A tryptophan on one of the target's helices is the most distinctive residue of this site. A second tryptophan, a leucine and a lysine lie nearby on the same helix, which follows a proline-containing loop. The target is an acyl-CoA-binding protein from the fungal family Mycenaceae, and the binder is a helical minibinder of 84 residues. All structures and binding effects here are computed, not measured, and may be mistaken.

Target sequence: MAKEKFEAATEIAKNLPRHASLKRSGDDALYLYGYYMQATAGDNNTPRPGASLKAKWDAWNSAKGTPKEKACTMYVERVVKILTAAGDPESKRYLAQIEAAK

Starting binder: SEEAKRQFRELILMALETLFENSSPKMEKAVLKDMHGIFRYFGIPERDFQAMKNILRGFPEMSYEEKKAAIKRGKELLEEILAR

Folding the sequences together gives this model.
Amino acid sequence: MAKEKFEAATEIAKNLPRHASLKRSGDDALYLYGYYMQATAGDNNTPRPGASLKAKWDAWNSAKGTPKEKACTMYVERVVKILTAAGDPESKRYLAQIEAAK
Amino acid sequence: SEEAKRQFRELILMALETLFENSSPKMEKAVLKDMHGIFRYFGIPERDFQAMKNILRGFPEMSYEEKKAAIKRGKELLEEILAR
Repeated sequence: MAKEKFEAATEIAKNLPRHASLKRSGDDALYLYGYYMQATAGDNNTPRPGASLKAKWDAWNSAKGTPKEKACTMYVERVVKILTAAGDPESKRYLAQIEAAK
Repeated sequence: SEEAKRQFRELILMALETLFENSSPKMEKAVLKDMHGIFRYFGIPERDFQAMKNILRGFPEMSYEEKKAAIKRGKELLEEILAR
């Protein structure tokens, strides 16, 4: 069930900035932000802001048109990819949490 | 509209998060400029923007706990604005 796994993944993502491999990848952070916004707020129909918000806004805008359920799936799959690549014991525990969510 | 309220909320939360992540004086200035534009676009009264700006005044010089408190107050003001 994508909703339960999405909720588990968003809770885990609160710790992603602390994870060394995730601090190195701005692309992953923006990808997760964009699909989080698409899943929770829907299509971005707002005017493009200035430089301070450009990257986050562009990430959300790039997800435009993605159905809510698919946006949840894309978010979860990227978190799983990040945790799988990290491979450490803490990441494996997080993976088990996502797999068990239902 | 409820959609407009949702998008205003998310843009202001985005701005607050961005400032918390990078609280340099240059970033504070840029974030406040972008917030002001967002307030204008959604027709929010100037006095509400000035209240938000006052809450965030001196953000770069705040301690971590003061920054958390200022962000919390900013989120509370946001919800007050949306309740009207």

In the starting model, binder helix 1 runs along target T46, W60, L53 and K56, while helix 2 meets the stretch from target P47 to L53. Each variant carries one substitution in the binder and is compared with the parent, the best design up to that point.

## Variant 1: D34Y

D34Y, in helix 2, is expected to hurt binding. The parent's aspartate lies against target P49, G50 and L53, and hydrogen bonds to S52 and to the backbone of G50 and S52. With tyrosine, the model finds no reliable placement for the binder. A small carboxylate suits the place where this target loop turns into a helix, and a bulky ring probably cannot reproduce its close hydrogen bonds. The starting design remains the parent.

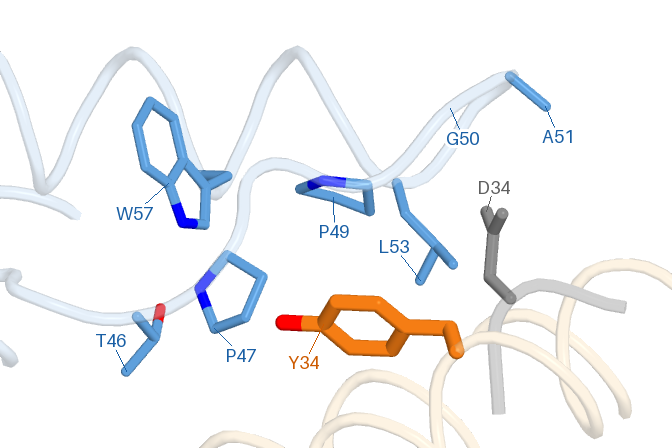
D34Y, with the old side chain in gray, the new one in orange and target residues, including P49, G50 and L53, in blue. Only one of the repeated predictions is pictured each time, with dashes for its possible hydrogen bonds; only those that persist from model to model count as bonds in the text.

## Variant 2: L11G

L11G, in helix 1, gives a large predicted loss. Leucine rests against target T46 and W60, and with glycine the binding arrangement becomes uncertain. Glycine has no side chain to cover that surface and also tends to destabilize helices, so either effect could contribute. Leucine stays.

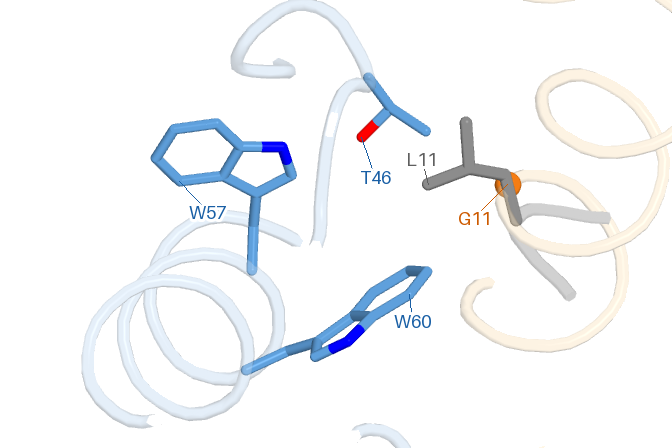
L11G with target T46, W57 and W60.

## Variant 3: R6L

R6L leaves predicted affinity about where it was. This helix 1 position only grazes target T40 and A41, whether it holds arginine or leucine. The positive charge appears to matter little in this parent, and a hydrophobic replacement finds no extra packing. The substitution is not kept.

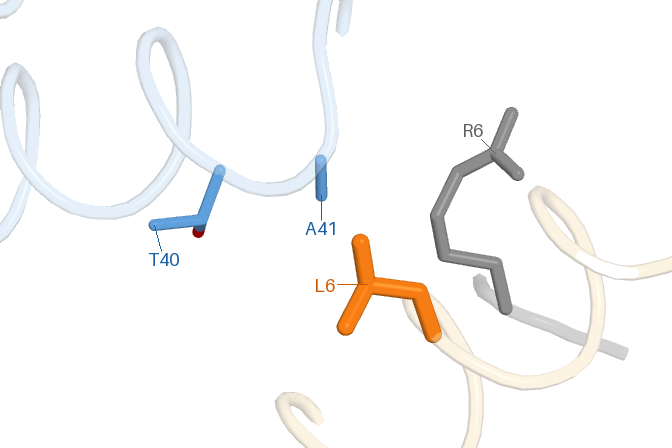
R6L beside target T40 and A41.

## Variant 4: D34L

D34L is expected to reduce affinity sharply. Leucine is much closer to aspartate in size than tyrosine is, but its side chain cannot hydrogen bond to target S52 or the nearby backbone. Again the complex cannot be modelled with confidence. Together, the two replacements suggest that the position needs aspartate's polar chemistry and that nonpolar contact is no substitute. D34 is retained.

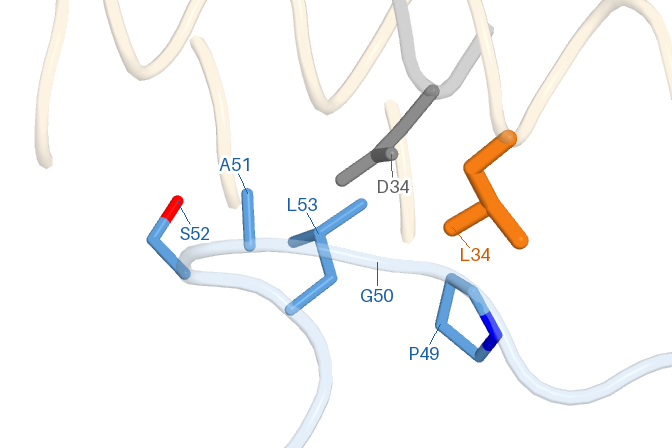
D34L with the target stretch from P49 to L53.

## Variant 5: E21Q

With E21Q, in helix 1, no appreciable change in affinity is predicted. Glutamate forms a salt bridge with target K56, whereas glutamine, similar in shape but neutral, only brushes it. The salt bridge thus seems to contribute little, as is common for charge pairs that water can reach. The parent is unchanged.

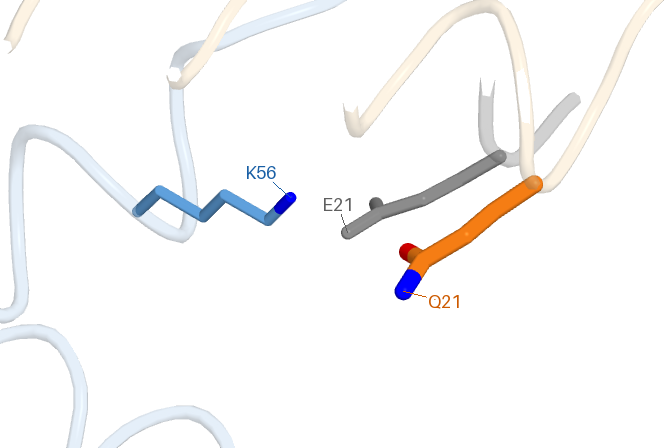
E21Q beside target K56.

## Variant 6: E17V

E17V, also in helix 1, brings a large predicted gain. Glutamate makes only glancing contact with target Y33 and K56, and valine does the same with K56 alone, so direct contacts do not explain the result.

The differences lie elsewhere along the helix. Binder Q7 moves its hydrogen bond from the backbone of target D43 to that of N45. Binder E10 trades target M37 for W60, binder L11 picks up target P47, and binder M14 leaves target Y33. Replacing the charged side chain with a compact nonpolar one may let the helix settle more favorably against the loop and W60. This variant becomes the parent.

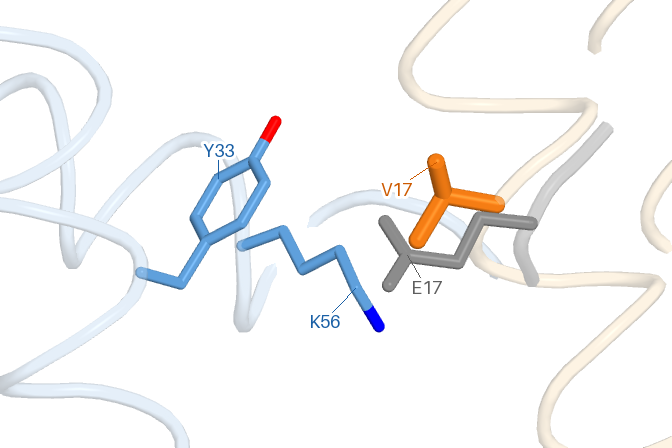
E17V with target Y33 and K56.

## Variant 7: L11G

On the V17 parent, L11G is expected to hurt badly. Leucine now sits against target T46 and P47, and its removal once more leaves the binder without a dependable position. The same result in both parents suggests that L11 is an anchor, with target T46 as its constant partner. The parent keeps it.

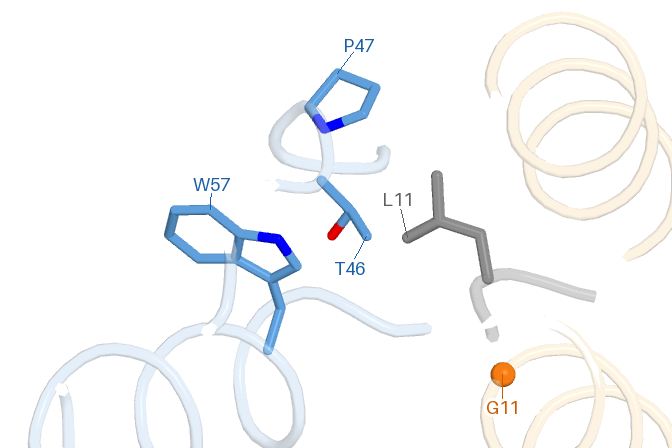
L11G with target T46, P47 and W57.

## Variant 8: E21Y

A large loss is predicted for E21Y. The salt bridge to target K56 disappears, tyrosine finds no lasting contact, and the binder shifts. Binder Q7 leaves target N45 and T46 for D43 and W60, while binder E10 slips from target W60 back to M37.

Glutamine also gave up the salt bridge, at no evident cost, although in the earlier parent. The likelier problem is therefore the large aromatic ring, which may favor a different seating of helix 1. E21 stays.

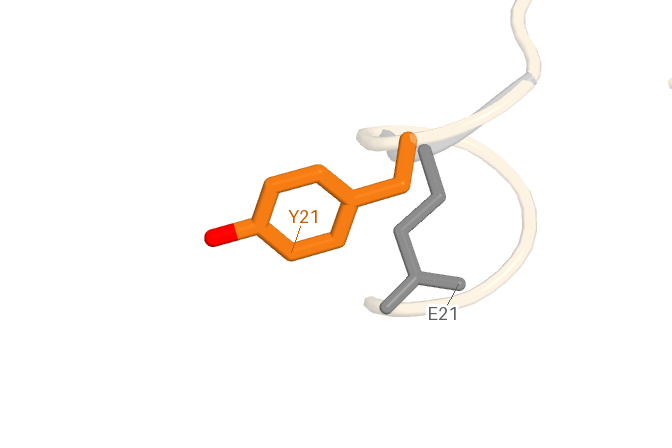
E21Y, with the old binder laid onto the new pose and no target residue near enough to draw.

## Variant 9: I38F

I38F, in helix 2, is expected to reduce affinity greatly. Isoleucine hardly reaches target L53. Phenylalanine does pack against target P49, but the binder moves: its Q7 loses target N45 and T46, and its E10 loses target W60. New hydrogen bonds from binder R6 and Q7 to the backbone of target T40 and A41 apparently do not compensate. The ring may be too big for the space in the parent's arrangement, so that a local contact comes at the expense of the wider fit. It is not carried forward.

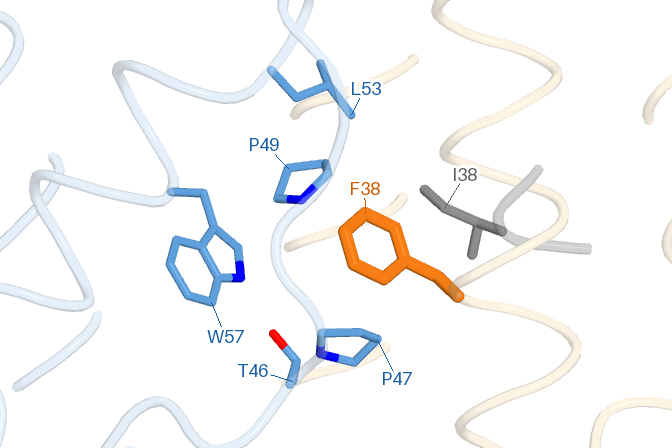
I38F with target T46, P47, P49, L53 and W57.

## Variant 10: M14E

M14E, in the middle of helix 1, produces a large predicted loss. Methionine lies among target L53, K56, W57 and W60. Glutamate keeps L53 and K56, adds Y33 and forms a salt bridge with K56, but it loses both tryptophans. The binder shifts, again pulling its Q7 off target N45 and T46, and a new salt bridge joins binder E3 to target K68.

A flexible nonpolar side chain can mold itself to this aromatic patch, whereas a carboxylate is costly to take out of water. That cost and the lost packing probably outweigh the new charge pairs. Methionine is retained.

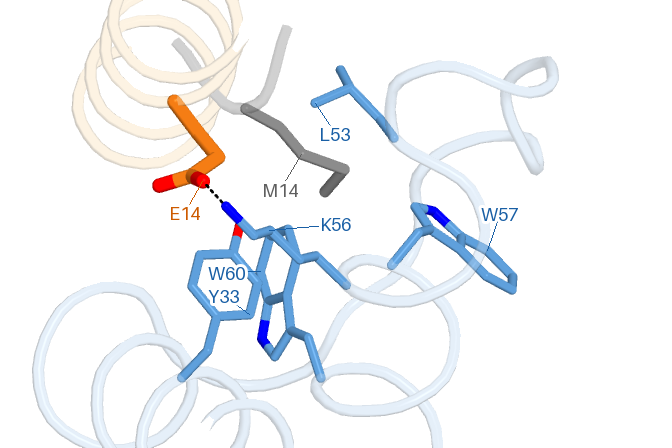
M14E among target Y33, L53, K56, W57 and W60.

## Variant 11: E3I

E3I, near the start of helix 1, is expected to hurt considerably. Glutamate only skims target N45, and isoleucine has no consistent partner. Further along, binder Q7 loses its hydrogen bond to target N45, binder L11 trades target P47 for W60, and binder E10 moves from target W60 to M37.

These changes undo much of the rearrangement seen with E17V, though the slight contact at position 3 does not explain why. Glutamate is generally favorable near a helix's N-terminus, so the effect may arise within the binder. The parent stands.

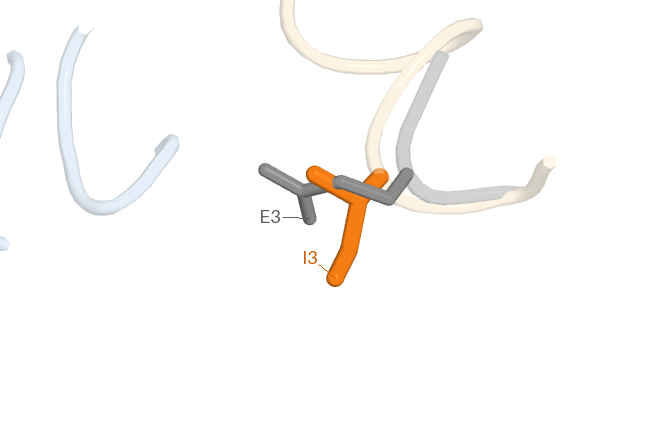
E3I, with the old binder laid onto the new pose and no target residue close enough to show.

## Variant 12: D34L

In the V17 background, D34L gives a large predicted loss. Aspartate here packs against target G50 and hydrogen bonds to S52 and to the backbone of A51 and S52. With leucine, no trustworthy complex emerges. The backbone partners differ a little between parents, but the apparent need for a hydrogen-bonding side chain at this turn persists. D34 stays.

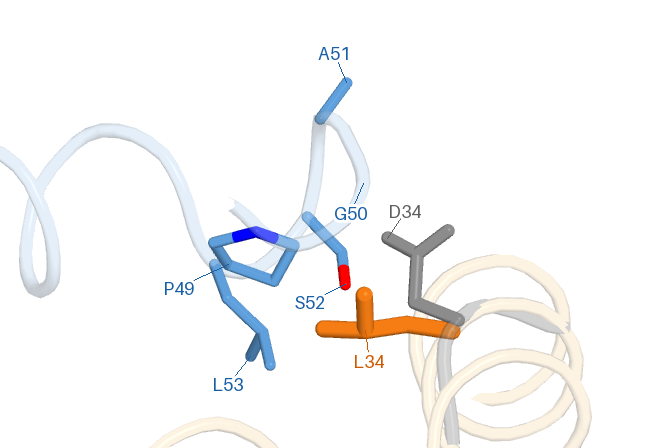
D34L, with the variant laid onto the earlier design's pose beside target P49 to L53.

## Variant 13: E10L

E10L, in helix 1, is expected to enhance affinity. The parent's glutamate lies against target W60, and leucine keeps that contact while adding target A41. A tryptophan ring and an alanine methyl group offer a largely nonpolar surface, which leucine can plausibly cover without the penalty of shielding a charge from water. This variant, carrying E17V+E10L, becomes the parent.

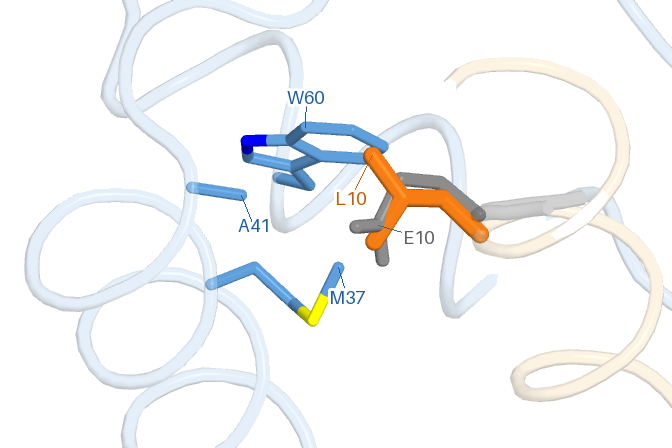
E10L with target M37, A41 and W60.

## Variant 14: N22D

N22D is predicted to be roughly neutral. The position is in the binder loop after helix 1, and neither asparagine nor aspartate makes sustained contact with the target. The added negative charge has no evident partner, and the substitution is not adopted.

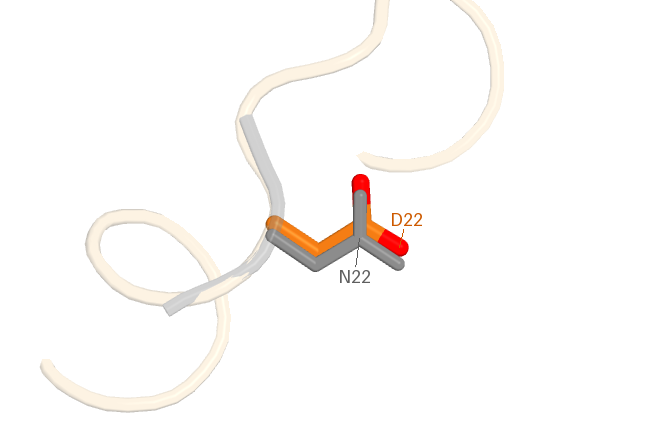
N22D, with no target residue within drawing range.

## Variant 15: K53A

K53A makes essentially no difference to predicted binding. This lysine is in binder helix 3, and like the alanine that replaces it, it has no persistent contact with the target. Its length and charge seem dispensable for the interface. The parent is unchanged.

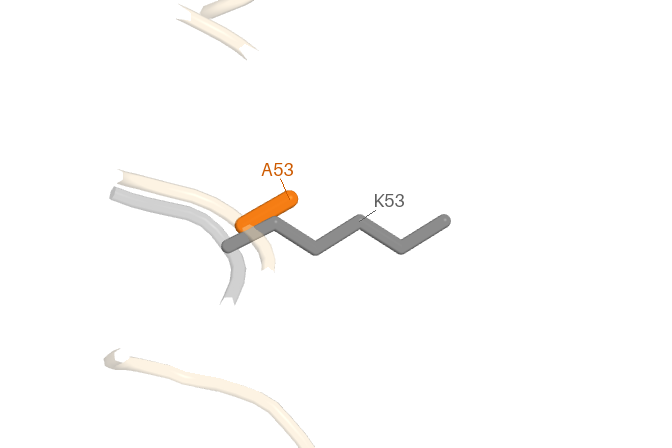
K53A in the binder, with no target residue near enough to appear.

## Variant 16: L10F

L10F is expected to reduce affinity substantially. Leucine sits against target A41 and W60, while phenylalanine lies against target Y36 and M37 instead. Binder R6 and Q7 lose their hydrogen bonds to the backbone of target A41 and N45, and binder L11 exchanges target P47 for W60. Helix 2 gains contacts with target G50 and S52, apparently too little to make up the difference.

With glutamate and phenylalanine both less favorable than leucine, the position seems to need moderate size as well as nonpolar character. L10 is kept.

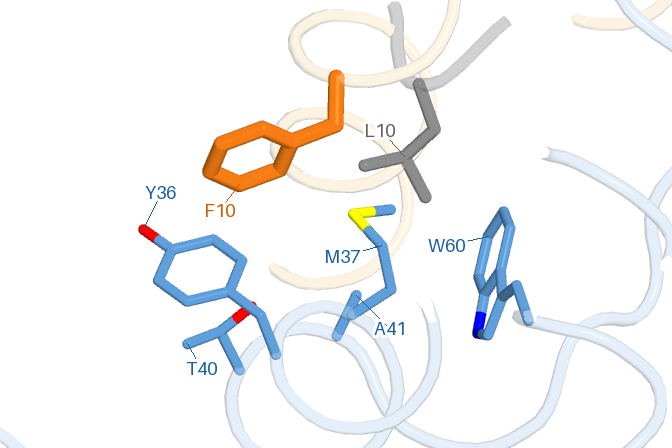
L10F with target Y36, M37, T40, A41 and W60.

## Variant 17: F42K

F42K, in helix 2, results in a predicted loss. Phenylalanine packs against target P47, and lysine makes no stable contact in its place. Aromatic rings pair well with the ring of proline, whereas a charged, flexible chain probably turns toward water. The parent keeps F42.

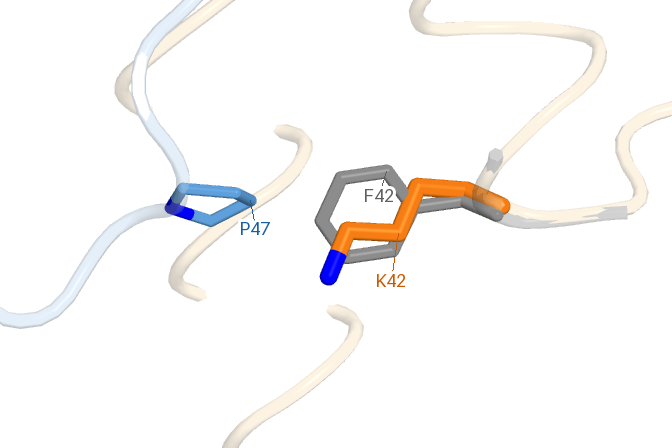
F42K beside target P47.

## The resulting design

The best design overall is E17V+E10L, with a large predicted gain over the starting binder and a confidently modelled interface.

Final binder: SEEAKRQFRLLILMALVTLFENSSPKMEKAVLKDMHGIFRYFGIPERDFQAMKNILRGFPEMSYEEKKAAIKRGKELLEEILAR

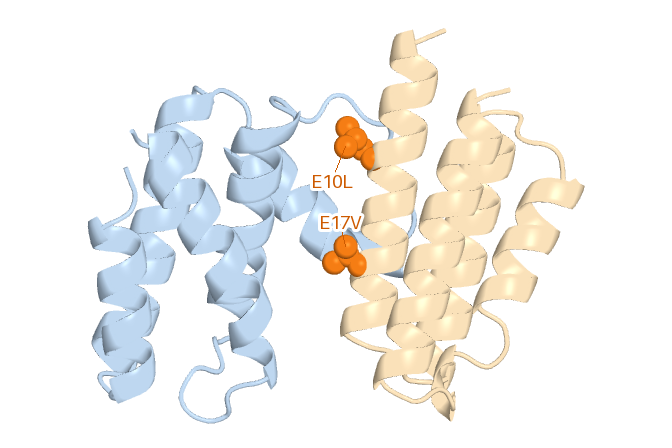
The whole final complex, with the target in pale blue, the binder in pale orange and the side chains changed by E17V+E10L as orange spheres.

## What the target favors

The predictions favor a nonpolar face on binder helix 1. It has leucine at position 10 against target A41 and W60, leucine at 11 against target T46 and P47, and methionine at 14 among target Y33, L53, K56, W57 and W60. Valine is preferred to glutamate at 17, apparently through an indirect effect. Binder R6 and Q7 hydrogen bond to the backbone of target A41 and N45, and loss of the Q7 bond recurs in variants predicted to bind much more weakly.

On helix 2, the models favor aspartate at 34, hydrogen bonded around target A51 and S52, and phenylalanine at 42, which joins binder Y41 against target P47. Binder positions 22 and 53 tolerate the substitutions tried, and the salt bridge from binder E21 to target K56 appears optional.

The predictions argue against glycine at 11, leucine or tyrosine at 34, isoleucine at 3, and the charged replacements at 14 and 42. They also disfavor aromatic rings at 10, 21 and 38, where extra bulk comes with a rearranged interface. Overall, they favor medium-sized nonpolar side chains over the target's tryptophan patch and precisely placed hydrogen bonds at either end of its loop.